# Fitting a nanobody to a nucleotidyltransferase domain

A glutamine on one of the target's helices lies amid the surface this nanobody covers. The target is a polymerase beta nucleotidyltransferase domain-containing protein from Gammaproteobacteria. Every structure and binding change here is a computational prediction, not an observation.

Target: MDCGLNERVIRQIQQVMAENPEIGKAILYGSRAKGNYRNGSDIDLTLIADNEASLILDSIYQLDEQLDALFLPYSFDLSILSEIDNSNLVQHIQRVGVVFYQKISKNSVEIS

Starting nanobody: EVQLVESGGGLVQAGGSLRLSCVASGIIDEDYLYAWYRQPPGNERDWVATIIGTKEFYADSVKGRFTVSRDNAKNTLYLQMNSLEPEDTATYYCWDLLNQIWGQGTLVTVSS

Numbering runs sequentially along each chain, without an antibody scheme. That glutamine, target Gln94, initially hydrogen-bonds with binder Tyr37 and Thr50. Every swap is in the binder, and each step is made on, and compared with, the best design so far.

## The helical face and its edges

Do Phe57→Ile, Leu97→Asn and Leu98→Arg together reduce affinity?

Result: Yes, predicted affinity falls sharply, and no reliable pose emerges. In CDR2, Phe57 had covered target Asp85, Ser87 and Val90; in CDR3, Leu98 had rested on target Lys25 and Ile48, while Leu97 grazed the surface. Losing nonpolar packing may matter, but no single swap can be blamed.

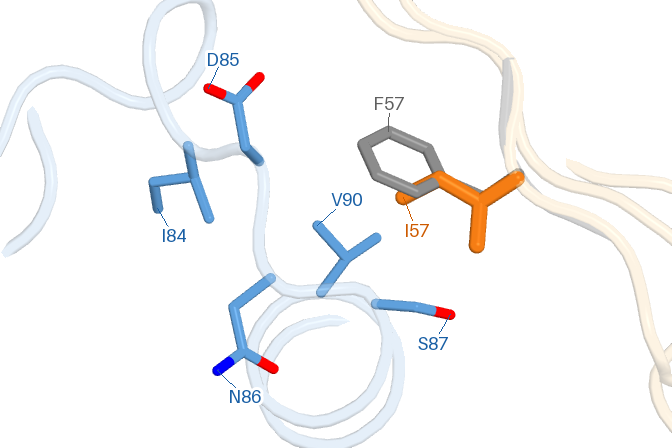
Phe57→Ile overlaid on the earlier pose near target Asp85, Ser87 and Val90, with the old side chain gray, the new orange and the target blue. Throughout, dashed lines are the polar contacts of just the one model drawn; the description keeps to bonds found in a majority of the models.

Do Ile27→His, Glu30→Ser and Phe57→Leu improve binding, or are they a liability?

Result: They are a predicted liability. Neither CDR1 position holds a steady contact, and Leu57 keeps only target Val90, suggesting it covers less than the ring does.

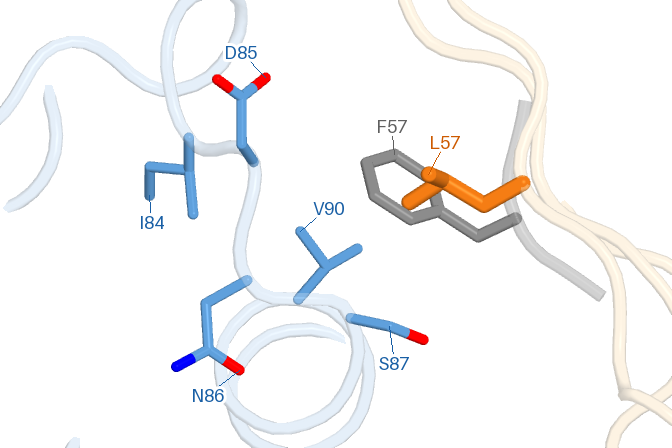
Phe57→Leu beside target Asp85, Ser87 and Val90.

If you tried Ala35→Gly with Phe57→Ile, what would you anticipate?

Result: A large predicted decline, with no dependable pose. Ala35 only brushes target Gln94. Glycine may loosen the binder's backbone, or the missing ring may be responsible.

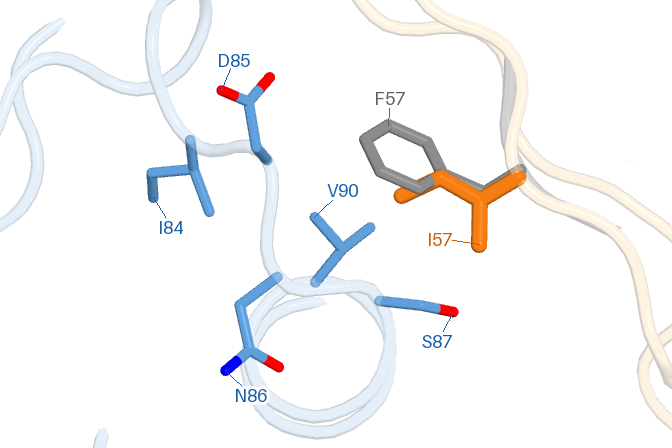
Phe57→Ile overlaid on the earlier pose near target Asp85, Ser87 and Val90.

Does Ile27→Val reduce affinity?

Result: No, predicted affinity holds steady. Neither side chain keeps hold of the target, and the swap is not retained.

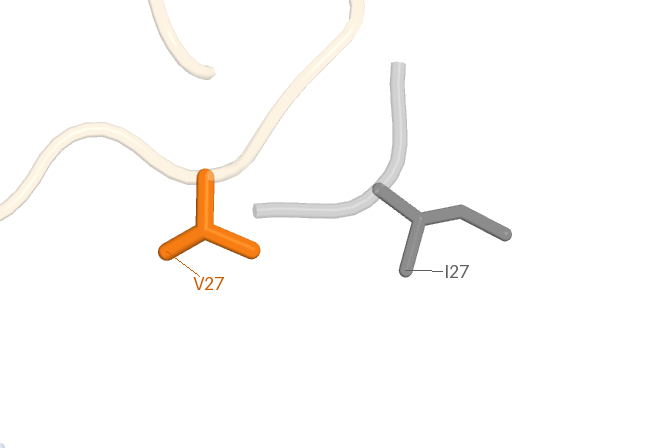
Ile27→Val, with no target residue close enough to draw.

Does Lys55→Arg help binding or hinder it?

Result: It hinders binding in the model. Arginine hydrogen-bonds to target Ser82's backbone but loses lysine's salt bridge with target Asp85, which binder Phe57 also stops touching. Geometry apparently matters as well as charge.

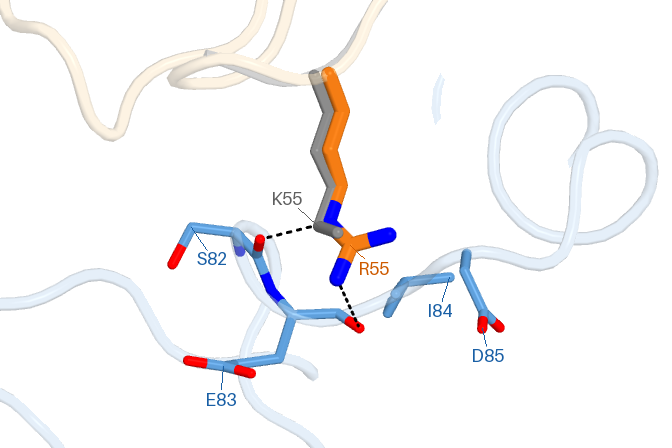
Lys55→Arg beside target Ser82, Glu83 and Asp85.

## CDR1 and the surroundings of target Gln94

What would you expect from Asp29→Tyr?

Result: A predicted improvement, and the swap is kept. Aspartate skims target Lys25 and Asn51, whereas tyrosine packs against Asn51, and binder Tyr32 now meets Lys25. The added contact may explain the gain.

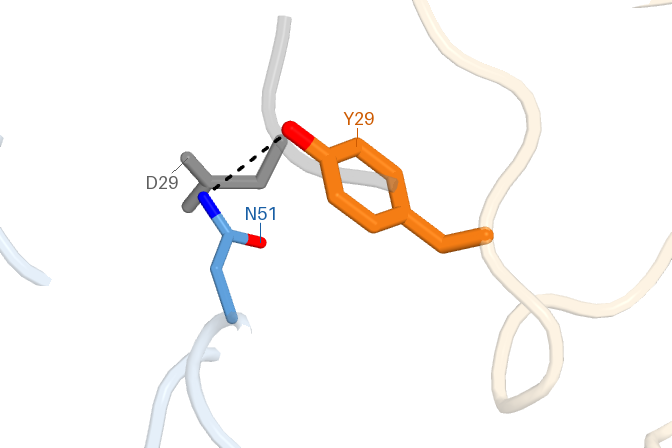
Asp29→Tyr beside target Asn51.

Does Tyr34→Leu weaken binding?

Result: No, computed binding is about level, so Tyr34 stays. Leucine just grazes target Gln94. Binder Leu97 gains packing on target Ile27 and Ile93 while binder Tyr29 and Tyr32 lose theirs, perhaps an even trade.

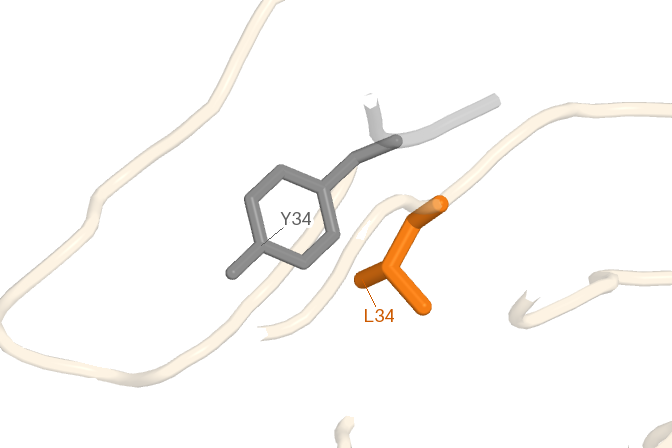
Tyr34→Leu, with no target residue close enough to draw.

Are Thr50→Gln and Gly53→Arg an asset or a liability?

Result: A severe predicted liability, leaving no trustworthy pose. Thr50 had hydrogen-bonded to target Gln94, while Gly53 had no steady contact. Both CDR2 swaps add bulk.

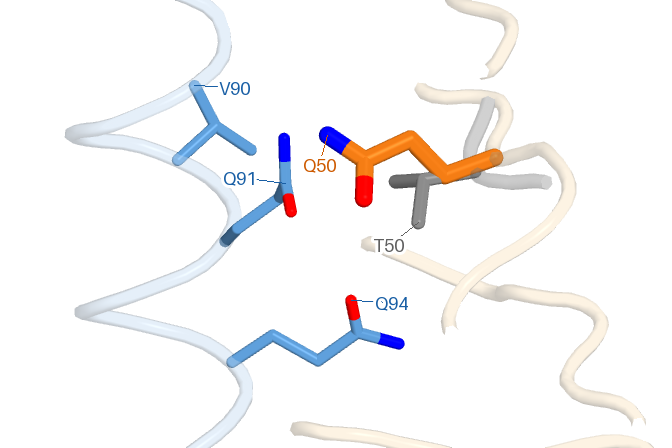
Thr50→Gln beside target Val90, Gln91 and Gln94.

What if you tried Thr50→Gln alone?

Result: A steep predicted decline, again without a reliable pose. Glutamine can hydrogen-bond too, but its extra length may not fit these particular surroundings.

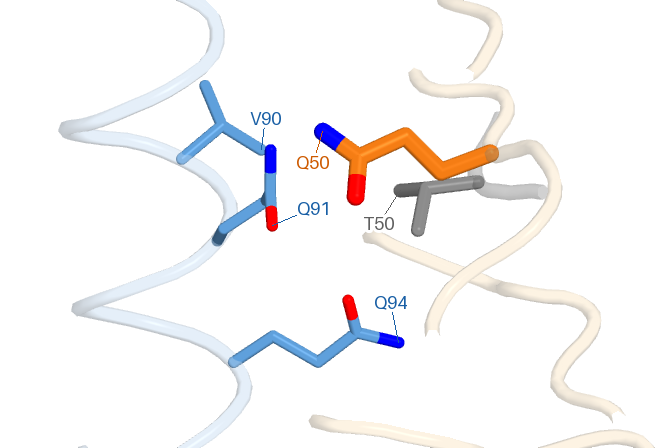
Thr50→Gln near target Val90, Gln91 and Gln94.

Do Tyr34→Leu, Thr50→Gln and Leu98→Phe together reduce affinity?

Result: No, predicted affinity rises, and all three are kept. Gln50 both hydrogen-bonds to and packs on target Gln94, which also gains a backbone hydrogen bond from binder Leu33. Phe98 covers target Lys25, Ile27 and Ile48, as leucine did, and binder Asp31 forms a salt bridge with Lys25.

Alone, Leu34 is neutral and Gln50 damaging in the model, and Phe98 is untested, so the credit belongs to the combination. Its partners may reseat the binder enough to accommodate glutamine.

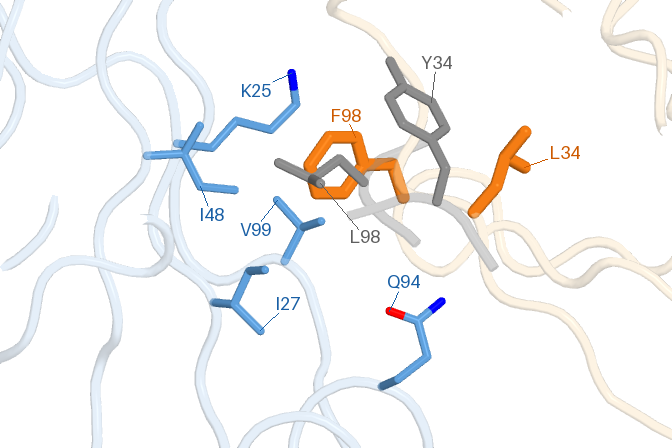
Leu98→Phe and Tyr34→Leu with target Lys25, Ile27, Ile48 and Gln94.

Do Leu33→Pro, Ala35→Pro and Ile52→Lys improve binding or harm it?

Result: They harm predicted binding greatly, and the pose becomes uncertain. Prolines may distort the backbone where Leu33 and Ala35 meet target Gln94, while lysine brings charge to Ile52's nonpolar partners, target Leu81 and Val90.

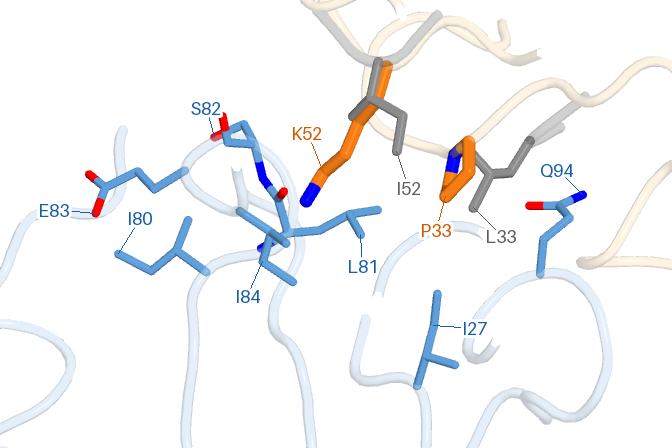
Ile52→Lys and Leu33→Pro overlaid on the earlier pose near target Leu81 and Gln94.

What would you anticipate from Asp31→Val?

Result: A predicted decline. Valine cannot form the salt bridge with target Lys25 and only brushes that residue and target Asn51, so it seems to offer little in exchange.

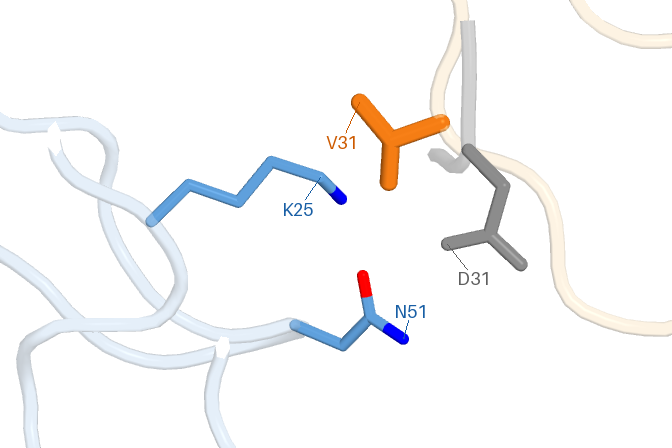
Asp31→Val beside target Lys25 and Asn51.

## CDR1 and CDR3 along the target's strands

Do Leu33→Phe and Phe98→Asn lower affinity?

Result: Yes, predicted affinity drops steeply, with no credible pose. A ring may crowd Leu33's spot against target Leu81, and small, polar asparagine may cover target Ile27 and Ile48 poorly.

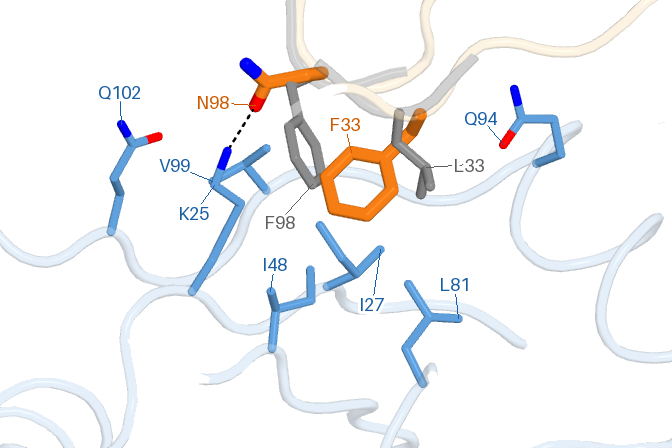
Leu33→Phe and Phe98→Asn with target Lys25, Ile27, Ile48 and Leu81.

Is Leu97→His an improvement or a liability?

Result: A major predicted liability, with no settled pose. Leucine had nestled against target Ile27, Ile93, Gln94 and Gly97, a largely nonpolar niche that probably suits a polar ring badly.

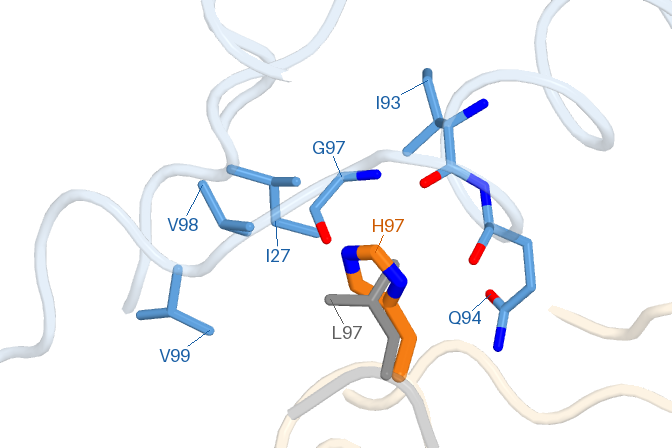
Leu97→His overlaid on the earlier pose near target Ile27, Ile93, Gln94 and Gly97.

If you tried Tyr29→Asp with Glu30→Asp, what would you expect?

Result: A predicted improvement, and both are kept, restoring the original residue 29. Tyr29 no longer has a steady contact to lose, but Glu30's contacts with target Lys25 and Asn51 go, as does Asp31's salt bridge. Binder Asp31 now packs on target Ile48, and binder Leu33 on target Ile27. This exchange does not clearly explain the gain.

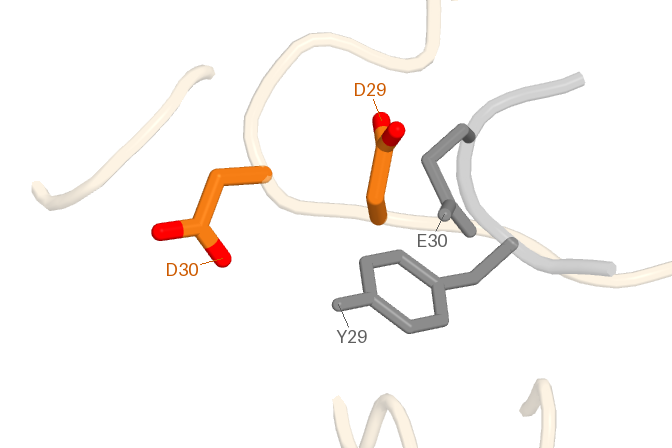
Glu30→Asp and Tyr29→Asp, with no target residue close enough to draw.

Does Leu34→His reduce affinity?

Result: Yes, predicted affinity plunges, and no reliable pose remains. Leu34 scarcely reaches target Gln94, so its contacts do not account for this.

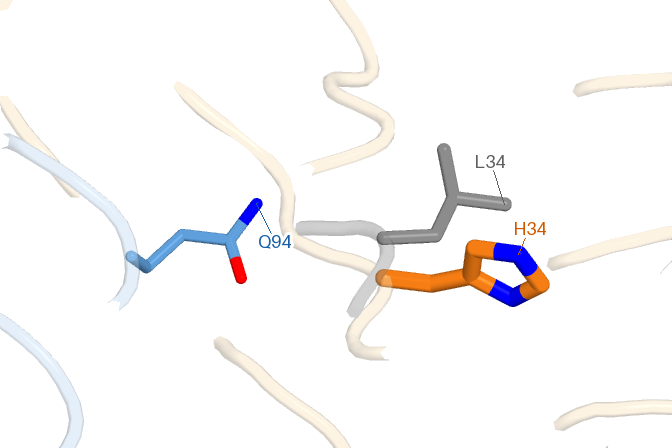
Leu34→His overlaid on the earlier pose near target Gln94.

Do Leu33→Phe and Phe98→Ile help or hurt?

Result: They hurt predicted binding badly. Phe33 keeps the backbone bond to target Gln94, but neither position still touches target Ile27, and Ile98 trades target Ile48 for Val99. Binder Trp95 and Gln100 each lose a hydrogen bond. Being nonpolar is apparently not enough.

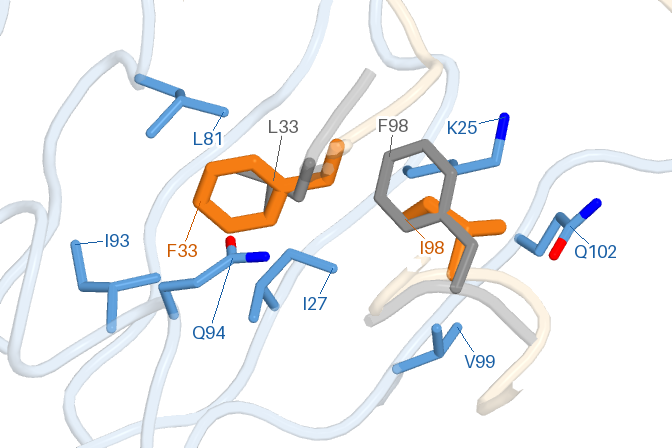
Leu33→Phe and Phe98→Ile with target Ile27, Leu81, Gln94 and Val99.

## The flanks of target Gln94

What would you anticipate from Lys55→Arg, Phe57→Tyr and Gln100→Leu?

Result: A large predicted decline, without a dependable pose. Arginine has already fared poorly alone, tyrosine adds a hydroxyl to a well-packed ring, and leucine cannot supply Gln100's side-chain hydrogen bonding near target Gly97. Their shares cannot be separated.

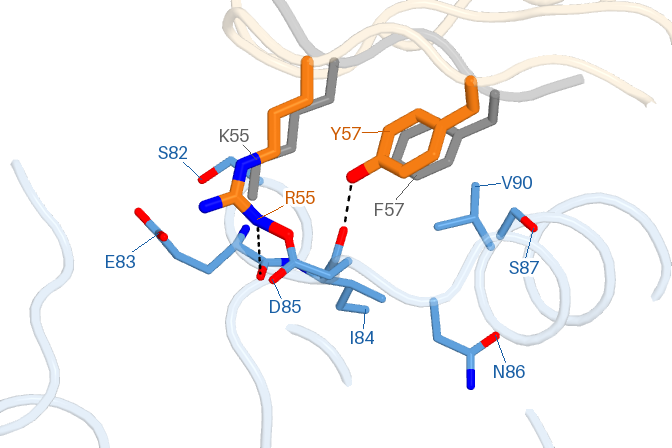
Phe57→Tyr and Lys55→Arg with target Ser82, Asp85, Ser87 and Val90.

Does Leu97→Ile reduce affinity?

Result: Yes, predicted affinity falls sharply. Isoleucine keeps target Gly97 but loses target Ile27 and Gln94, and binder Leu33 and Trp95 lose backbone hydrogen bonds to Gln94. Branching nearer the backbone may unseat this cluster, despite new Gln94 contacts from binder Tyr37 and Trp47.

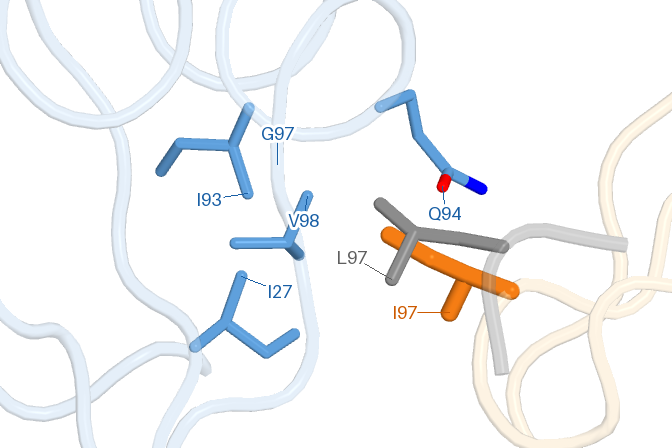
Leu97→Ile beside target Ile27, Gln94 and Gly97.

## What this target wants

The best design overall carries Glu30→Asp, Tyr34→Leu, Thr50→Gln and Leu98→Phe. It is predicted to bind far better than the start, with a confidently modelled interface.

Final nanobody: EVQLVESGGGLVQAGGSLRLSCVASGIIDDDYLLAWYRQPPGNERDWVAQIIGTKEFYADSVKGRFTVSRDNAKNTLYLQMNSLEPEDTATYYCWDLFNQIWGQGTLVTVSS

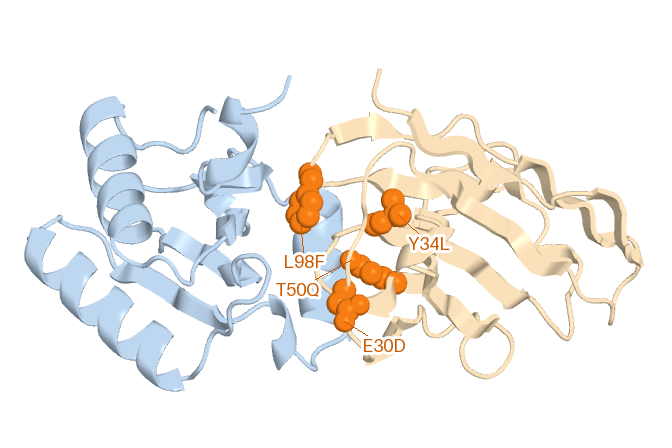
The final complex, target pale blue and binder pale orange, with changed side chains as orange spheres.

The predictions favor surrounding target Gln94 with hydrogen bonds from binder Gln50 and the backbones of Leu33 and Trp95, plus packing from Ala35 and Tyr37. Gln50 is favored only alongside Leu34 and Phe98.

On the strand side, they favor closely fitted nonpolar side chains: binder Leu33, Leu97 and Phe98 against target Ile27, with Phe98 also covering target Lys25 and Ile48. At the edge, binder position 31 prefers aspartate to valine.

On the helical side, the favored designs keep binder Ile52 against target Leu81 and Val90, the Phe57 ring over target Ser87 and Val90, and Lys55 paired with target Asp85.

The predictions argue against histidine at binder position 34 or 97, isoleucine at 97 and arginine at 55. Replacing Leu33, Phe57 or Phe98 also looks risky, though those swaps come only in groups. Even a chemically similar swap can cost much predicted affinity, and one that fails alone may suit different neighbors.